Designing a minibinder against a cyclic nucleotide-binding domain

The target was a cyclic nucleotide-binding domain-containing protein from Pseudomonas. Its site was a largely helical surface, bordered by loops and a short stretch of strand. The binder had 86 residues. All structures here were computer models, and all outcomes were predictions drawn from them rather than measurements.

Target sequence: MQTIDLALLSDILPAEAFQQMSAFGALSDEFVKHVLAAGELLGLTEDEQLYHRGERADCFYVVLKGCLEVYQDTETGREVIHTACEGESVGFAAVLAMRPRLFSSVAAGECIALKIPCQALASLQELDGDQFGIFFINLSRDMSRFMGDCIQRLPAANT

Starting binder: MDDDDDNDILTKSEFLEMILADAKALFKRFKKFFKKSGGKGSEKLYKKFKKIMKKAMKRIAKFVAENPEDEPLAQEMLDKFDDFFD

The two are predicted to dock like this:
């Protein structure tokens, strides 16, 4: 896992790419720059661990290139519950709920992710409340898709 | 407890309970962020957030109810979700 200098991001992604990303949709270019600056840019290789089930959830991630897998371990091996790819966010629900991670997450190959600490939320909200509201809605949509994927893949309840 | 052999594997029922707890926490955190700030349009954003979450919960309940054995669980989820809207 390598920290990437933010200045190099313009060599990797054109500025227009962020408008196509679910996490950054309808945000001004200026606010996107503030979000990027509030986070840490990470380069990941296949199977590099983002977090384990049971860990404290003090950050969330936005995928900028490649994919992240969210999974649980079973007796027969890893069961992928959700895959988040370019523009999608991961891990926002646990941060807001202030609960430990329910699942583990790894990179599914070469990946660039923005790690956003939970402390950044208050700062971004203070900076521009209307833009932060749009950002919050975008993250909530990603979380909504994640919930749907989980229910389709988790075992039926035993009663 | 005959089903308490491993906390590393979540069942559909356990995940639905956590979804409901997460939704409650999200509404509380959303109110805290936007009511405290006094930002313009916060009421509009709250209504939009509420609509998104309500749609998501209904979609999840529909997926759960596709298995008839899980229909009571889907209904319980919707009933509990409605309890914390106001």
């Amino acid at each position: 896992m390598q920290t990437i200098d933010l200045a190099l991001l313009s060599d990797i992604l054109p500025a227009e790419a962020f408008q196509q990303m679910s996490a950054f949709g309808a945000l001004s270019d200026e606010f996107v720059k503030h979000v990027l600056a509030a986070g840490e840019l990470l380069g990941l290789t296949e199977d590099e661990q983002l977090y384990h089930r049971g860990e404290r959830a003090d950050c969330f991630y936005v995928v900028l290139k490649g994919c992240l897998e969210v999974y649980q371990d079973t007796e027969t091996g890893r069961e992928v519950i959700h895959t988040a790819c370019e523009g999608e966010s991961v891990g926002f629900a646990a941060v807001l709920a202030m609960r430990p991670r329910l699942f583990s997450s790894v990179a599914a190959g070469e990946c660039i992710a923005l790690k956003i600490p939970c402390q950044a939320l208050a700062s971004l909200q203070e900076l521009d409340g209307d833009q932060f509201g749009i950002f919050f809605i975008n993250l909530s949509r990603d979380m909504s898709r994640f919930m749907g994927d989980c229910i389709q893949r988790l075992p039926a309840a035993n009663t | 407890m005959d089903d308490d052999d491993d906390n590393d594997i979540l069942t559909k029922s356990e995940f639905l309970e956590m979804i409901l707890a997460d939704a409650k926490a999200l509404f509380k955190r959303f109110k805290k962020f936007f009511k405290k700030s006094g930002g313009k349009g916060s009421e509009k954003l709250y209504k939009k957030f509420k609509k998104i979450m309500k749609k998501a919960m209904k979609r999840i309940a529909k997926f759960v109810a596709e298995n008839p054995e899980d229909e009571p669980l889907a209904q319980e989820m919707l009933d509990k979700f409605d309890d914390f809207f106001d």

Trial 1 made two swaps in the starting binder, K40E and F49M, which were predicted to impair binding. Binder Lys40 had made no lasting contact, while Phe49, in the third helix, had rested against target Phe136 and Ser140. Losing that ring may have mattered, but the variant could not be placed reliably, and neither swap was tested alone.

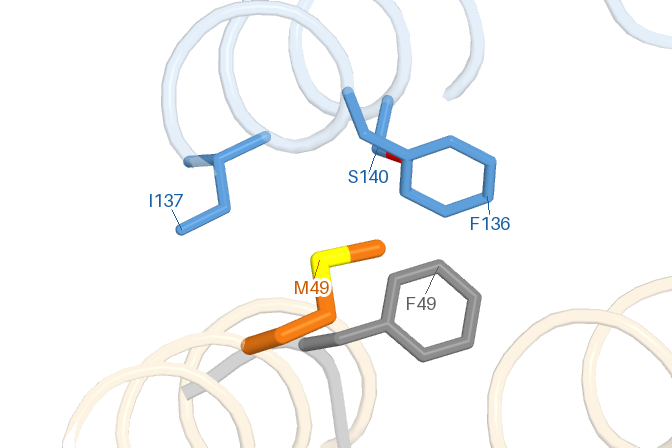
F49M near target Phe136, Ile137 and Ser140, with the old side chain gray, the new one orange and target residues blue. Throughout, dashed lines are the polar contacts of just the one model drawn; the text goes by what most predictions agree on, which may be fewer bonds.

Trial 2 combined K48V, R59N and D70Y, which were predicted to be tolerated. Binder Val48 still touched target Ile137, without holding a positive charge near target Arg141. Binder Asn59 lost the arginine's hydrogen bond to the backbone of target Ser144, while binder Tyr70 made one to that of target Ala157. Gains and losses may have cancelled, and the starting design remained the current lead.

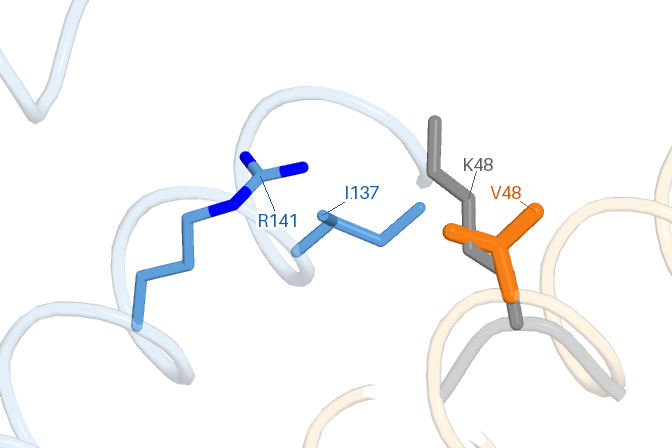
K48V beside target Ile137 and Arg141.

In trial 3, K12I, M18G and A25I were expected to reduce affinity. In the binder's second helix, Lys12 had lain along target Ile151 and Leu154 to Ala156, Met18 against target Leu102, and Ala25 against target Ala97. Glycine tends to destabilize helices, and isoleucine might crowd an alanine's space, but no dependable model emerged to separate these possibilities.

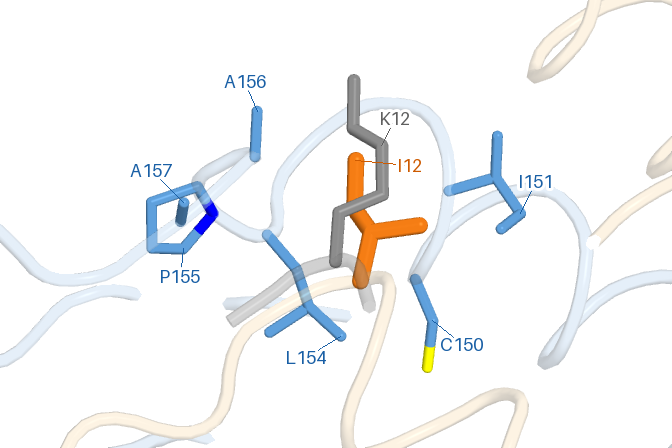
K12I with target Ile151, Leu154, Pro155 and Ala156.

Trial 4, L10M with L16Q, left predicted binding about the same. In the binder's first loop, Met10 kept the backbone hydrogen bond to target Gln72 and the contacts with Phe103 and Leu154, and added Leu102. Binder Gln16 still touched target Ile151. Neither swap was kept.

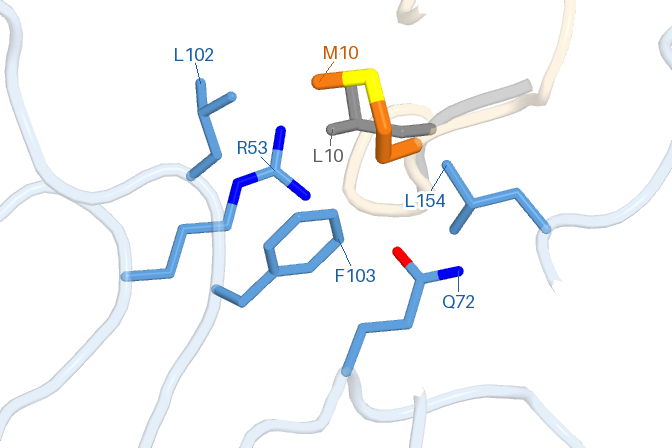
L10M among target Gln72, Leu102, Phe103 and Leu154.

The single swap of trial 5, D8A, was neutral by the score. Binder Asp8 had formed a salt bridge with target Arg53, whereas alanine made a backbone hydrogen bond to it. The charge pair therefore seemed dispensable.

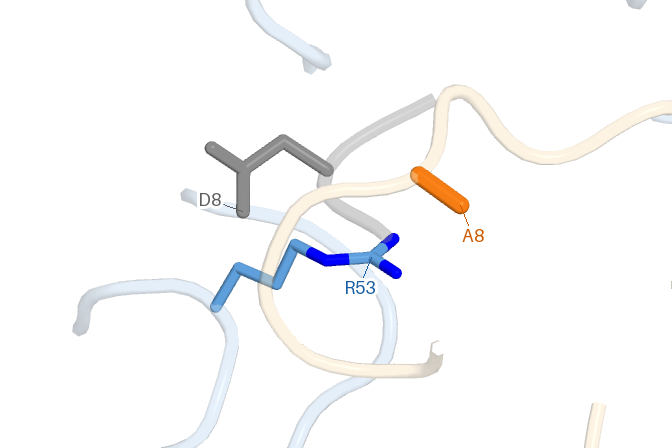
D8A next to target Arg53.

Trial 6 brought together D8K, F15M and I52V and was predicted to improve binding. Binder Lys8 also traded the salt bridge for a backbone bond to target Arg53. Binder Met15 kept target Cys150 and Leu154, left Leu102 and Met147, and reached Ile151, perhaps because a flexible chain suited that hydrophobic patch. Binder Val52 retained target Ile137 and Arg141. No swap could take sole credit, and all three entered the current lead.

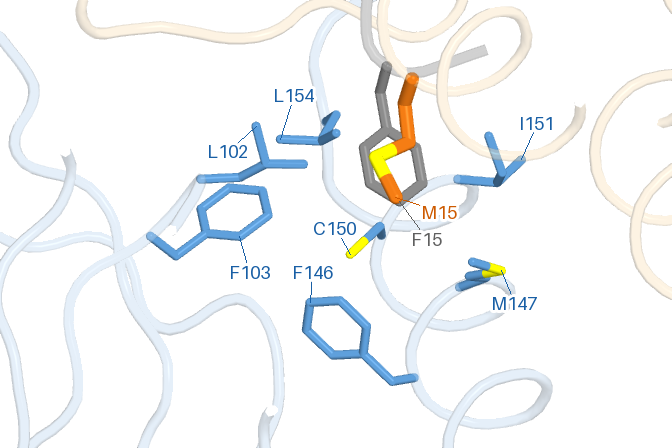
F15M amid target Leu102, Met147, Cys150, Ile151 and Leu154.

D22L and V52L, in trial 7, were inferior by the score. Binder Leu22 touched target Ala93 and Ala97 but gave up the aspartate's contact with Met147 and its salt bridge to Arg99. Binder Leu52 exchanged target Ile137 for Ser140 while keeping Arg141. The lost charge pair was a plausible cause, though the change at 52 could have contributed.

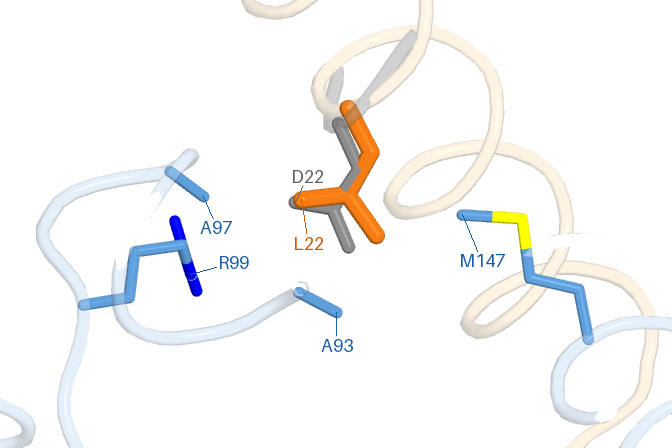
D22L with target Ala93, Ala97, Arg99 and Met147.

Trial 8 paired F33Q with V64F and was predicted to be severely damaging. Binder Phe33 had lain against target Gln125, Phe132 and Phe136, while binder Val64 had only grazed target Ile151. Making an aromatic contact polar, or adding bulk at the edge, could each have hurt; the modeled complex was too uncertain to say.

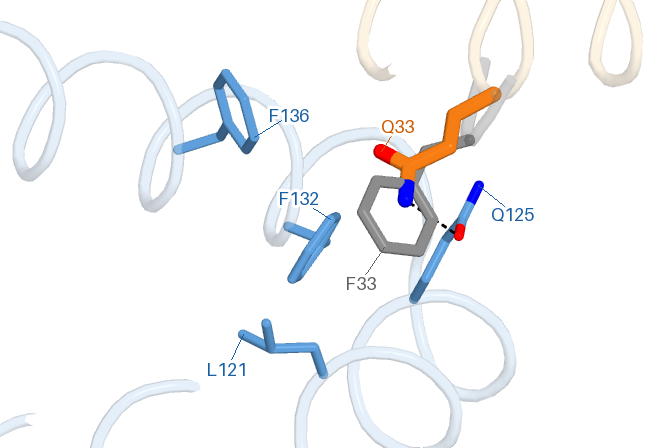
F33Q near target Gln125, Phe132 and Phe136.

Trial 9 introduced D6L and R29Y, which were expected to enhance affinity. Binder position 6 only brushed target Arg53, before and after. Binder Tyr29 kept the arginine's contacts with target Leu96 and Phe136 and added Leu121 and Phe132. An aromatic ring in this nonpolar cluster was the likelier explanation, although it was not isolated. Both swaps joined the current lead.

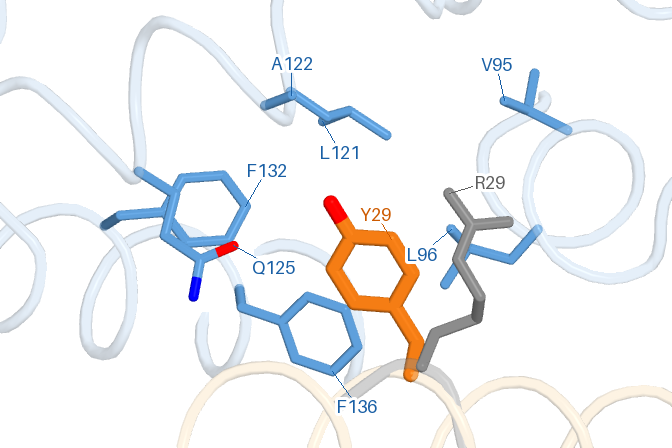
R29Y among target Leu96, Leu121, Phe132 and Phe136.

In trial 10, M18V alone was predicted to be advantageous. Binder Met18 had touched target Arg99 and Leu102; valine touched only Leu102. Elsewhere, target Ile151 gained binder Phe63 as a neighbor and lost Met15. These shifts did not clearly explain the benefit, though a compact nonpolar side chain may have fitted better. Val18 became part of the current lead.

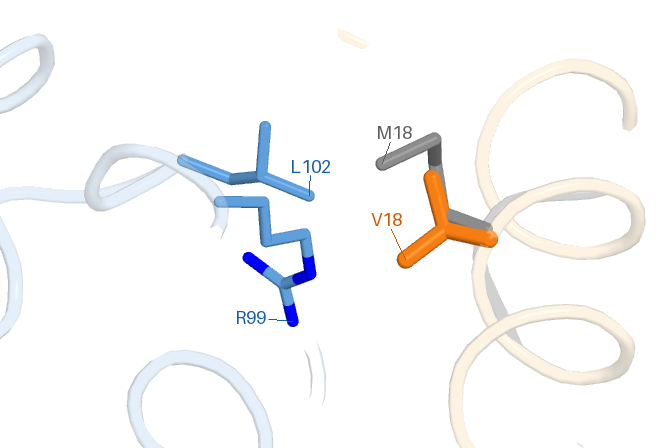
M18V beside target Arg99 and Leu102.

Trial 11 tested G39A with F49W, and predicted binding hardly moved. Binder position 39, in a loop, stayed clear of the target. Binder Trp49 preserved the phenylalanine's contacts with target Phe136 and Ile137 and hydrogen-bonded to Ser140, but binder Phe30 lost target Ile137. The current lead stood.

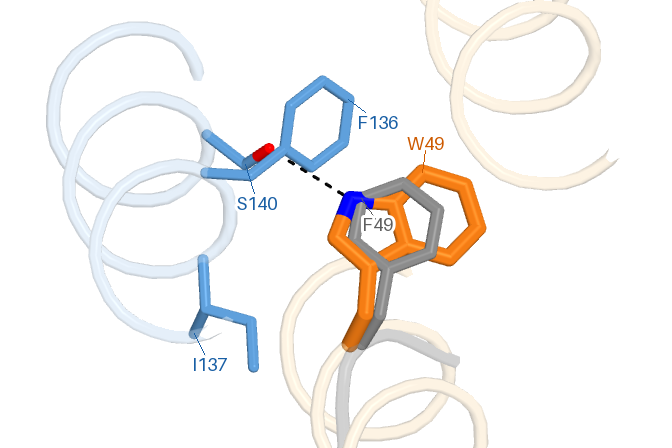
F49W against target Phe136, Ile137 and Ser140.

D3Y, F49W and I60V made up trial 12 and were predicted to be tolerated. Binder Tyr3 reached target Arg99, Pro100 and Leu102, where aspartate had made no stable contact. Binder Trp49 again bonded to target Ser140, and binder Val60 touched target Met147 as isoleucine had. The added contacts brought no net gain, and nothing was carried forward.

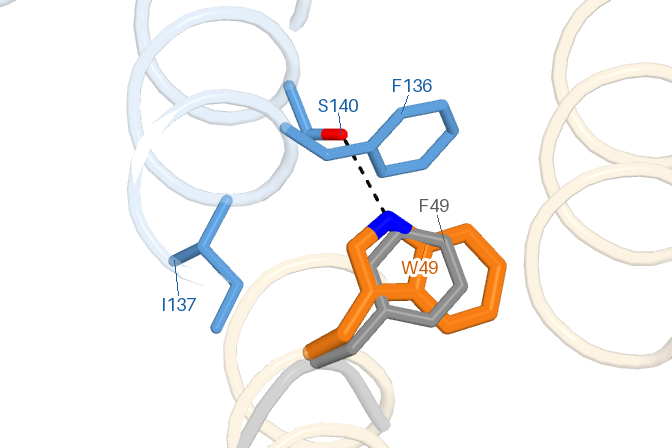
F49W with target Phe136, Ile137 and Ser140.

Trial 13, I9P, made little difference by the score. Proline in the binder's loop kept target Gln72 and Thr74 but lost Pro155, suggesting that this contact was not essential. Binder Ile9 stayed.

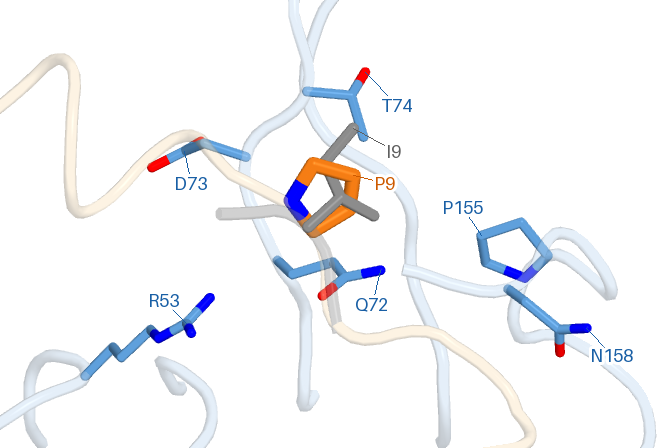
I9P near target Gln72, Thr74 and Pro155.

In trial 14, L26K with F63A was predicted to impair binding. Binder Leu26 had nestled among target Phe92, Leu96, Phe136 and Met143; lysine lost Phe92, added Ser140 and brought a charge into nonpolar surroundings. Binder Ala63 kept target Gln152 but lost the ring's contacts with Gly148 and Ile151. Either loss of hydrophobic packing could have been responsible.

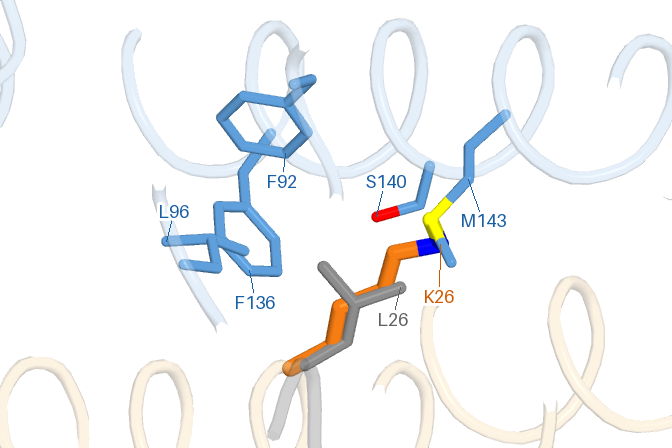
L26K amid target Phe92, Leu96, Phe136, Ser140 and Met143.

Trial 15 tried F49W by itself, with no appreciable change in expected affinity. Once more, binder Trp49 hydrogen-bonded to target Ser140 while binder Phe30 lost target Ile137. The larger ring apparently fitted without offering an advantage, so Phe49 remained.

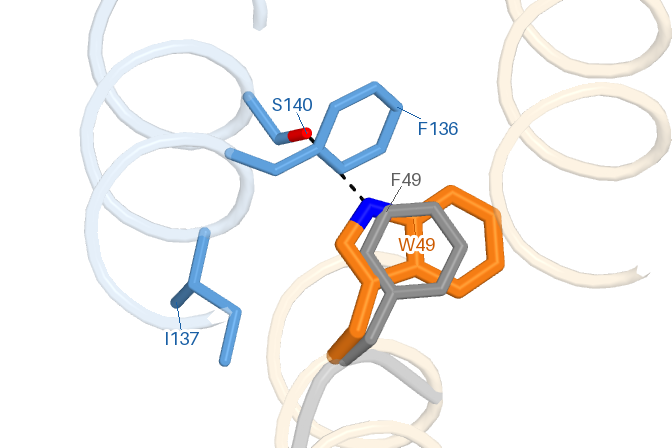
F49W alongside target Phe136, Ile137 and Ser140.

Trial 16 isolated I60V, which was predicted to be damaging. Both binder side chains touched target Met147, so the contacts did not explain the result, though the shorter valine may have filled the space less well. In trial 12, the accompanying swaps, perhaps D3Y, may have masked this cost.

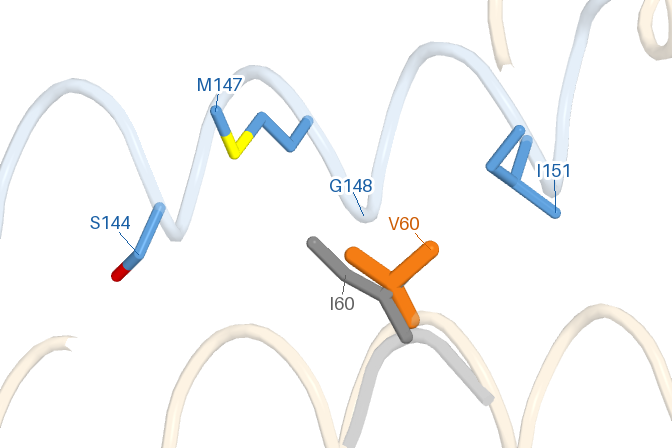
I60V near target Ser144, Met147, Gly148 and Ile151.

The best design was the one from trial 10, carrying D6L, D8K, F15M, M18V, R29Y and I52V. It was far superior to the start by the score, and its interface was modeled with confidence.

Final binder: MDDDDLNKILTKSEMLEVILADAKALFKYFKKFFKKSGGKGSEKLYKKFKKVMKKAMKRIAKFVAENPEDEPLAQEMLDKFDDFFD

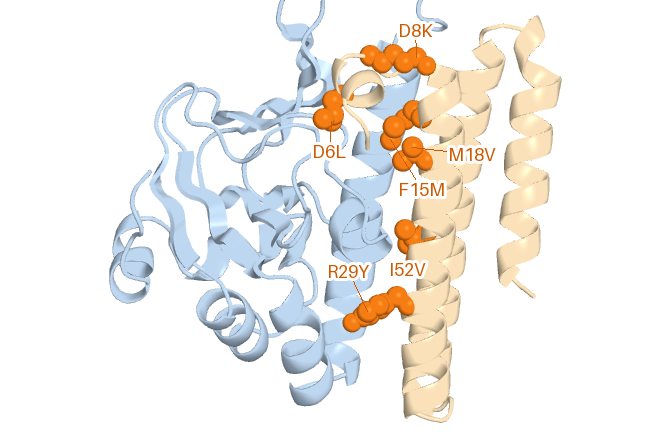
The final complex, with the target pale blue, the binder pale orange and side chains that differ from the start as orange spheres.

Overall, the predictions favored hydrophobic coverage of the target's helices by the binder's second and third helices. Around target Leu96, Gln125, Phe132 and Phe136, they favored leucine at binder position 26, tyrosine at 29, phenylalanine at 33, and phenylalanine or tryptophan at 49. Along target Met147 to Leu154, they favored methionine at binder position 15, isoleucine at 60 and phenylalanine at 63. Binder position 18 suited valine against target Leu102. The polar contacts that seemed worth keeping were binder Asp22's salt bridge to target Arg99 and binder Lys12's bonds to the target backbone, whereas the binder loop at 8 to 10 accepted some variation.

Among single swaps, the predictions argued against shortening binder Ile60. Evidence from combined swaps, and therefore less certain, argued against removing the binder's rings at 33, 49 or 63, burying a charge at 26, replacing Lys12 or Asp22 with nonpolar residues, placing glycine at 18, or adding bulk at 25 or 64.